# Substitutions in a minibinder against the Cdc25 phosphatase Ibp1

The target, Ibp1 from Zoopagomycota (possibly one domain of it): MASFISAQELAQLVRDPTKTAGTDYLVVDVRDSDFAVGHIPGALNVPAHDMYAKAGSIIDTYSHVPLVVFHCMLSQQRGPKAARIYKETVDGRLKVSAPNDPLFAQSVRVLDRGFGGWVDSFLKTEPNLISNFDQEMWDTL

The starting binder, 66 residues long: SLSPDEQFKREIRRRIAAFLRRFRARGPSDAGREAYHRDAQALYEDLLRKAEAYPPSLATYIRKFL

Modelled complex:
Amino acid sequence: MASFISAQELAQLVRDPTKTAGTDYLVVDVRDSDFAVGHIPGALNVPAHDMYAKAGSIIDTYSHVPLVVFHCMLSQQRGPKAARIYKETVDGRLKVSAPNDPLFAQSVRVLDRGFGGWVDSFLKTEPNLISNFDQEMWDTL
Amino acid sequence: SLSPDEQFKREIRRRIAAFLRRFRARGPSDAGREAYHRDAQALYEDLLRKAEAYPPSLATYIRKFL
């Protein structure tokens, strides 16, 4: 099981102008239609139902990234499942990898409480931590 | 006016929003994380029980939040 990261910990990376999504960390948002209501800046949207098909390409593109964070709306099922699928794919790759492959150092985590918890934490105090937030869609999701 | 299915979707969203607000004050801790996941599971199970009175698409809708 992938470990968790808190919204407060992840926000330190997202608000840090010296850190770049896709280089220093990657957020993989596994929501589908509910992604449109808003998302974490720089998040890659890979719906959970596509994860088996997409995990390999994510590794190919982002194996150098030291932290990959998965989440869904509440991080109760979809996010943890997607992280597990990704980690299993990583583990399979590492069985045939050179010992110095940067993928060995990659941490895979799940955002505690998901996007719902993120909005609850930051909408009022740091709204710039939420990209494309649509209040009407949120209220009628 | 809203259909019964749409009224139920509004209730689902209201209950999820209230759940998240209840956990706002609990800062990050191992005990808080465990309580969150336990209570989210209980909420999910209660919503799915209530969804039995509705078409199967409502159970699918509930599962999207998890």

The site combined the target's hydrophobic F4, L74 and L141, polar Q76 and Q77, and charged R78, D112, R113 and D120. All three binder helices reached it.

Structures and outcomes alike were computed, and no binding was measured. Each step modified the best design so far, called the incumbent.

## Step 1: L to Y at position 66

The binder's terminal L66 lay against target Q76 and Q77 and hydrogen-bonded, backbone to backbone, with both and with R78. With tyrosine, predicted affinity rose sharply, and the variant became the incumbent.

Y66 added packing against target L74, and binder Y44 met target Q77. The larger side chain probably covered enough surface to offset losing the backbone bond to target Q76 and a salt bridge to target D112.

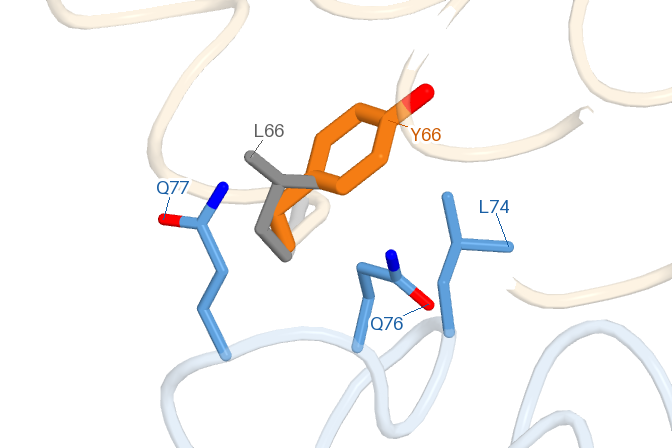
L to Y at position 66, with the old side chain gray, the new one orange, and target L74, Q76 and Q77 blue. Each close-up shows one of several predicted models, with close polar atoms joined by dashes; the discussion ignores those that don't recur across predictions.

## Step 2: I to M at position 16, R to Y at position 33

Binder I16 touched target L74, while R33 rested on target F4 and D112. The variant's modelled grip was about as tight as before, so the incumbent stayed.

Both replacements kept those partners, suggesting tolerance, although opposing effects could have cancelled.

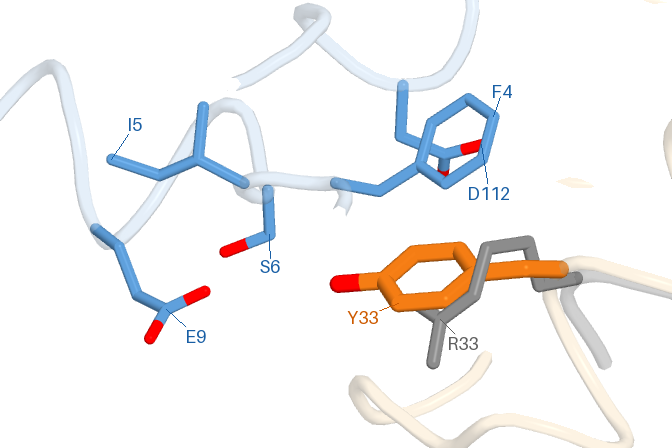
R to Y at position 33, near target F4 and D112.

## Step 3: R to D at position 21, F to L at position 65

Binder R21 grazed target D120; F65 packed against target L141 and shared a backbone hydrogen bond with L74. The bottom line was far poorer predicted binding, and the pair was dropped.

L65 only skimmed the target, and D21 put negative charge beside target D120. Lost packing, repulsion or both could have been responsible.

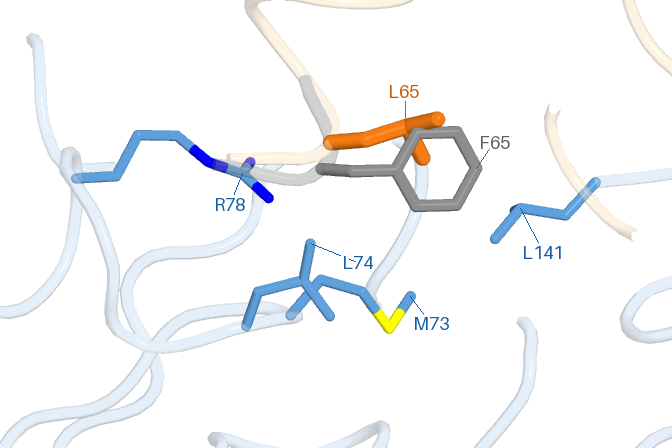
F to L at position 65, near target M73, L74, R78 and L141.

## Step 4: R to S at position 24, H to N at position 37

Binder R24 formed a salt bridge with target D120, while H37 contacted target F4 and hydrogen-bonded to Q76. The substitutions greatly reduced computed affinity and were discarded.

S24 and N37 hydrogen-bonded to target D120 and Q76 respectively, which apparently could not replace the charge pairing and ring packing.

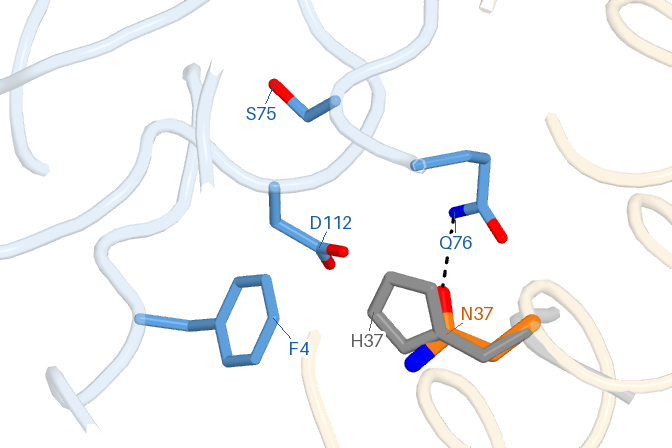
H to N at position 37, near target F4 and Q76.

## Step 5: F to A at position 23, Y to R at position 44

Binder F23 held target R113 through a backbone hydrogen bond, and Y44 leaned on target Q77. Built from the incumbent, this variant was predicted to be the stronger binder and replaced it.

A23 kept the bond, while R44 scarcely reached target Q77. The backbones of binder G27 and G32 engaged target R113 in place of binder R26, and Y66 regained its backbone bond to target Q76. Removing bulk may have let the backbone settle, but neither substitution was tested alone.

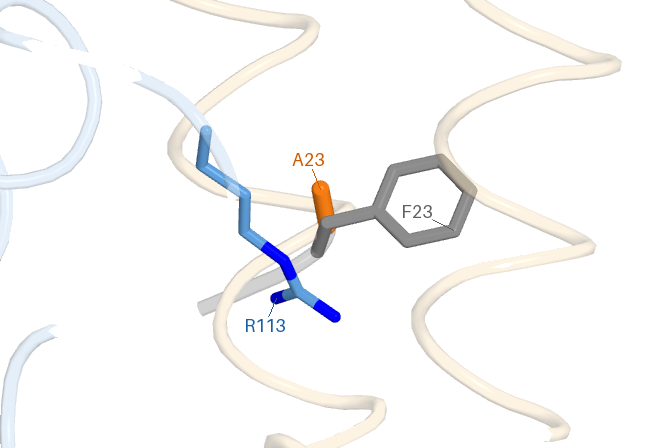
F to A at position 23, near target R113.

## Step 6: Y to P at position 66

Binder Y66 packed against target L74, Q76 and Q77 and bonded to the target backbone. With proline, predicted affinity fell steeply, so tyrosine stayed.

The variant could not be placed reliably, leaving no contacts to interpret. Proline lacks a backbone NH and restricts the chain, which plausibly disrupted this terminus.

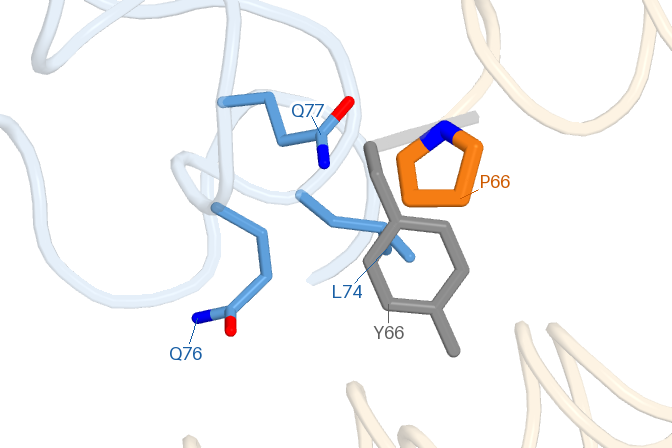
Y to P at position 66, with target L74, Q76 and Q77.

## Step 7: L to N at position 20, A to Y at position 23

Binder L20 covered target L74, G116 and D120, and the A23 backbone bonded to target R113. The expected grip was far looser, and the incumbent stood.

The modelled arrangement was too uncertain to explain why. Asparagine may have suited the hydrophobic contact poorly, or tyrosine may have crowded its neighbours.

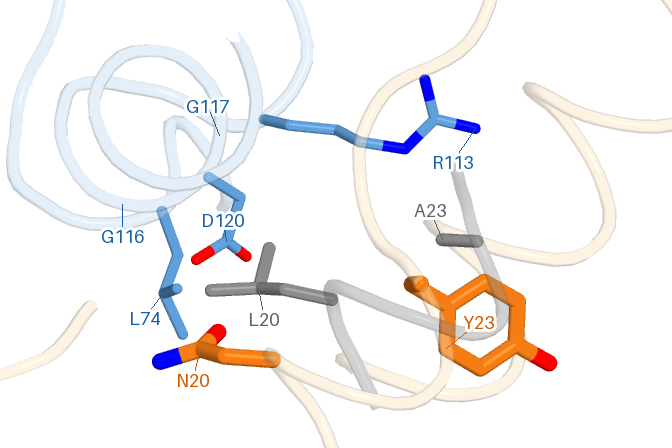
L to N at position 20 and A to Y at position 23, with target L74, R113 and D120.

## Step 8: K to R at position 64, Y to F at position 66

Binder K64 paired with target D32 and bonded through its backbone to target R78; Y66 gripped target L74 and Q76 through R78. The upshot was poorer predicted binding, and neither substitution was kept.

R64 added bonds to target S33 and D34 but approached the positive R78. F66 lost packing on target Q77 and the backbone bond to R78. These costs seemingly outweighed the additions.

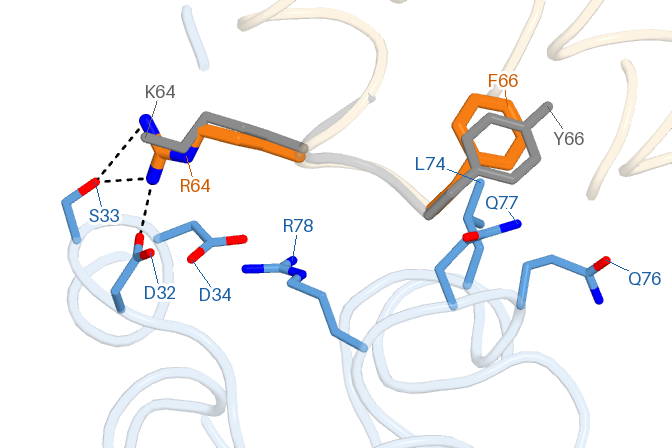
K to R at position 64 and Y to F at position 66, near target D32, D34, Q77 and R78.

## Step 9: H to Q at position 37, Y to F at position 66

Binder H37 touched and hydrogen-bonded to target Q76, which Y66 also held, along with target L74, Q77 and R78. The substitutions reduced modelled affinity and were set aside.

Q37 switched to target F4 and the S75 backbone, while F66 kept tyrosine's contacts. That suggested a cost to leaving target Q76, although the missing hydroxyl could also have mattered.

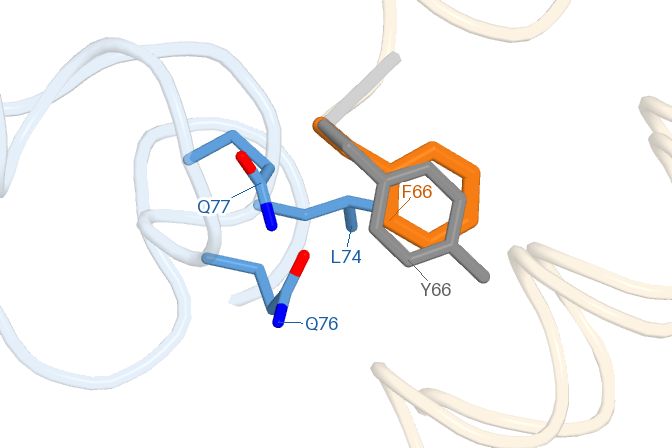
Y to F at position 66, near target L74, Q76 and Q77.

## Step 10: R to D at position 63

Binder R63 had no consistent target partner. The variant was predicted to be neither stronger nor weaker, and the incumbent remained.

D63 found no partner either, probably explaining why reversing the charge mattered little.

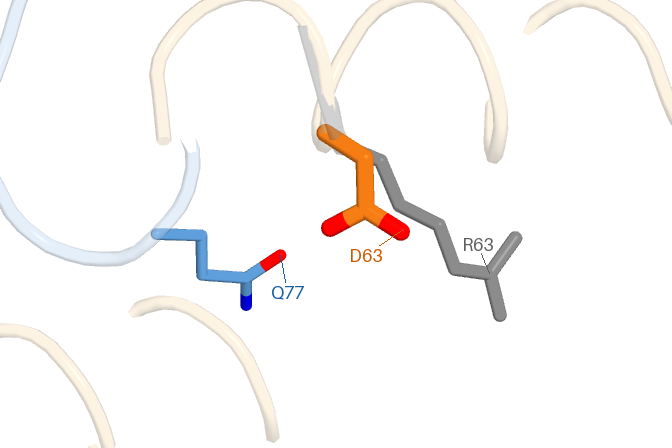
R to D at position 63, with target Q77.

## Step 11: P to D at position 28, R to E at position 63

Binder P28 brushed target S6, Q8 and R113, while R63 remained unengaged. Predicted affinity rose, making this variant the incumbent.

D28 packed against target S6 and formed a salt bridge with R113, despite the nearby target D112 and the loss of two backbone bonds to R113. E63 merely grazed target Q77. The bridge seemed the likelier cause, though it was not isolated.

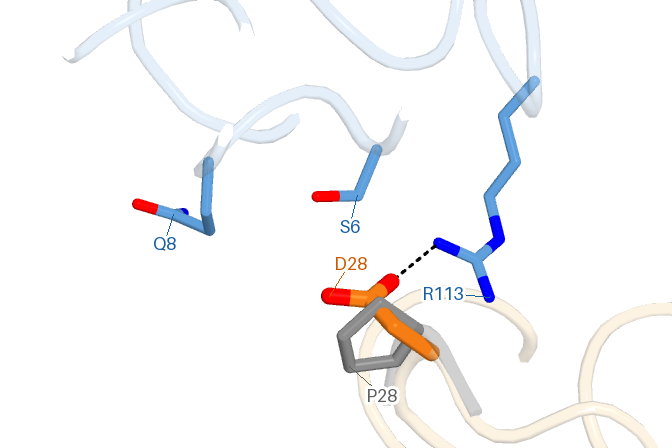
P to D at position 28, near target S6, Q8 and R113.

## Step 12: R to K at position 21

Binder R21 made only glancing contact with target D120. The computed grip was no tighter or looser, so arginine stayed.

K21 kept the same charge and marginal contact, consistent with a peripheral role.

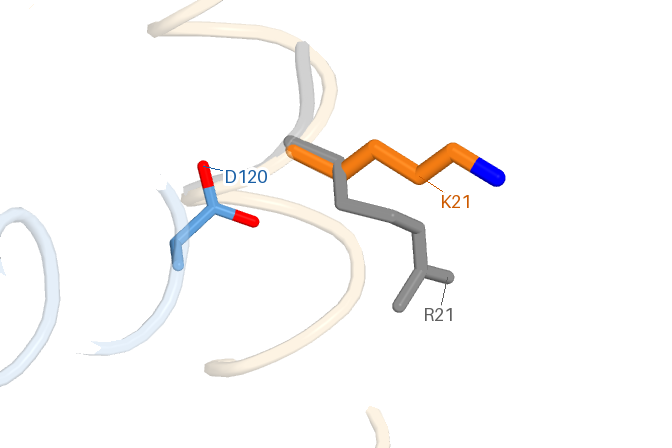
R to K at position 21, near target D120.

## Step 13: L to R at position 20

Binder L20 sat against target L74, G116 and D120. The verdict was poorer predicted binding, and leucine was retained.

R20 kept those contacts and paired with target D120, but binder R24 lost its bridge to that residue, as did D28 to target R113. The new charge pair apparently came at the expense of existing ones.

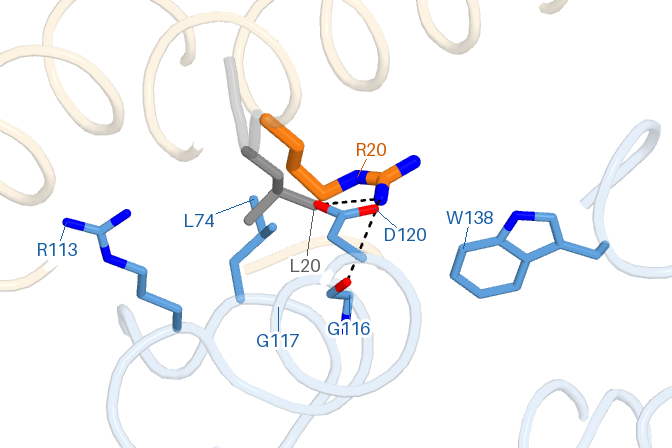
L to R at position 20, near target L74, R113 and D120.

## Step 14: Y to W at position 66

Binder Y66 lay across target L74, Q76 and Q77. The substitution was about neutral for predicted affinity and was not adopted.

W66 preserved the packing and the backbone bonds to target Q76 through R78, suggesting that either large ring could serve.

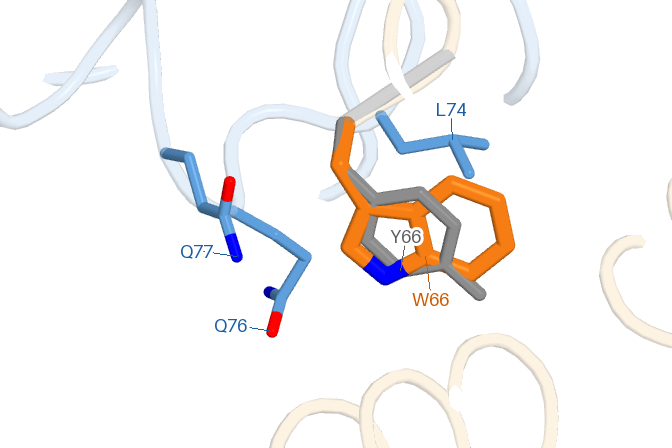
Y to W at position 66, near target L74, Q76 and Q77.

## Step 15: K to R at position 64, Y to F at position 66

This pair recurred on the newer incumbent, where the K64 backbone bonded to target R78 and Y66 held target L74 and Q76 through R78. The variant was again the weaker binder in prediction and was dropped.

R64 bonded to target D32 and S33 but neared R78, F66 shed the same contacts as before, and D28 lost its bridge to target R113. Repulsion and a loosened terminus remained plausible causes.

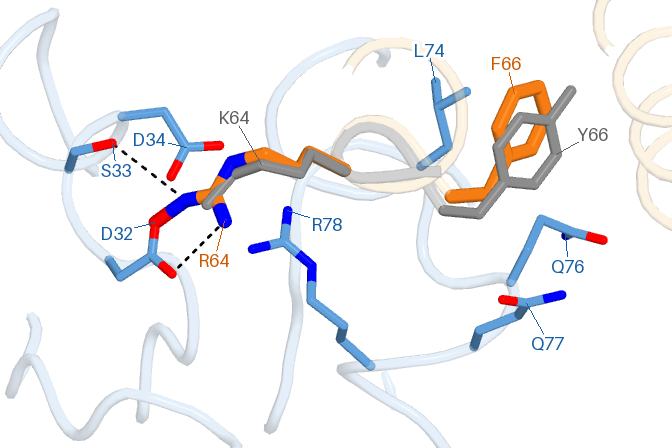
K to R at position 64 and Y to F at position 66, near target D32, S33, Q77 and R78.

## Step 16: I to L at position 16, R to E at position 33

Binder I16 contacted target L74, while R33 lay on target F4 and paired with D112. Computed affinity fell, leaving the incumbent in place.

L16 hardly reached target L74, E33 faced the like charge of target D112, and D28 lost its salt bridge. Any of these could have contributed.

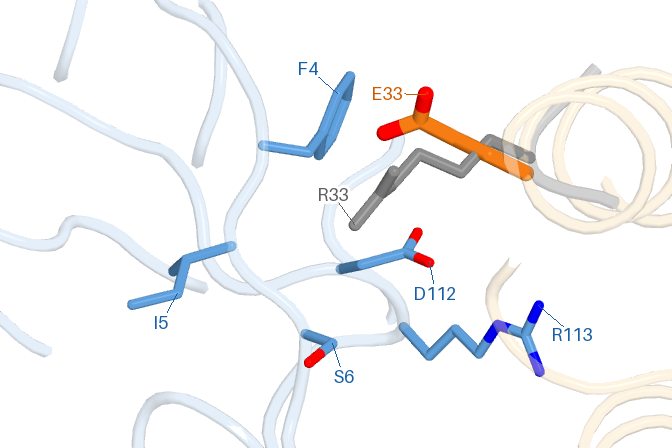
R to E at position 33, near target F4, D112 and R113.

## Step 17: R to H at position 13, D to Y at position 28

Binder R13 bonded to the target D139 backbone and touched T140 and L141; D28 engaged target S6 and R113. The modelled grip was looser, and the incumbent held.

H13 retained only target L141. Y28 packed against target S6 and R113 and hydrogen-bonded to S121, but the salt bridges to target R113 and D112 disappeared. The losses probably exceeded the gains.

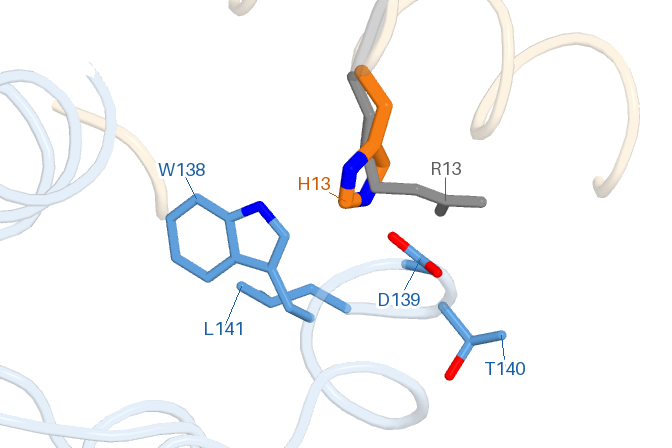
R to H at position 13, near target D139, T140 and L141.

## The final design and what the target wants

The best design came from step 11: SLSPDEQFKREIRRRIAAFLRRARARGDSDAGREAYHRDAQALREDLLRKAEAYPPSLATYIEKFY

It carried the new residues A23, D28, R44, E63 and Y66. Its predicted binding far exceeded that of the start, and its interface was modelled confidently.

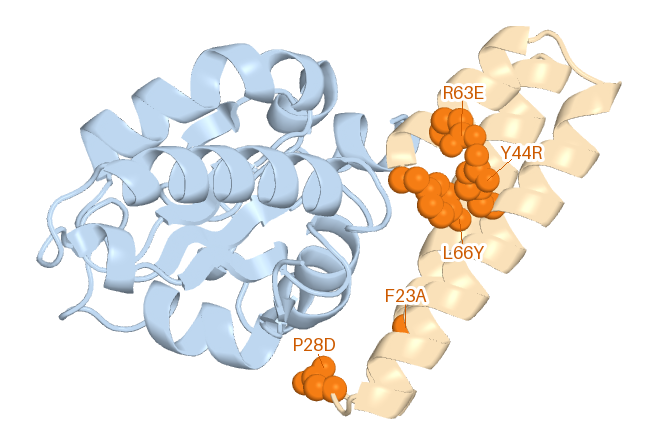
The final complex, with the target pale blue, the binder pale orange, and side chains differing from the start as orange spheres.

The predictions favored tyrosine or tryptophan at binder position 66, covering target L74 while the backbone bonded to Q76 through R78. They also favored designs keeping hydrophobic I16, L20 and F65 around target L74 and L141, H37 against target Q76, and R13 beside target D139.

Elsewhere they preferred complementary charges: binder R24 with target D120, D28 with target R113, and R33 with target D112, although tyrosine appeared tolerable at 33. A small residue at 23 accompanied a gain. Many of these preferences rested on paired substitutions and remained tentative.

The predictions disfavored proline at binder position 66, polar or charged residues at 20, and combinations containing F66, smaller side chains at 24, 37 or 65, or acids at 21 or 33 facing the target's aspartates.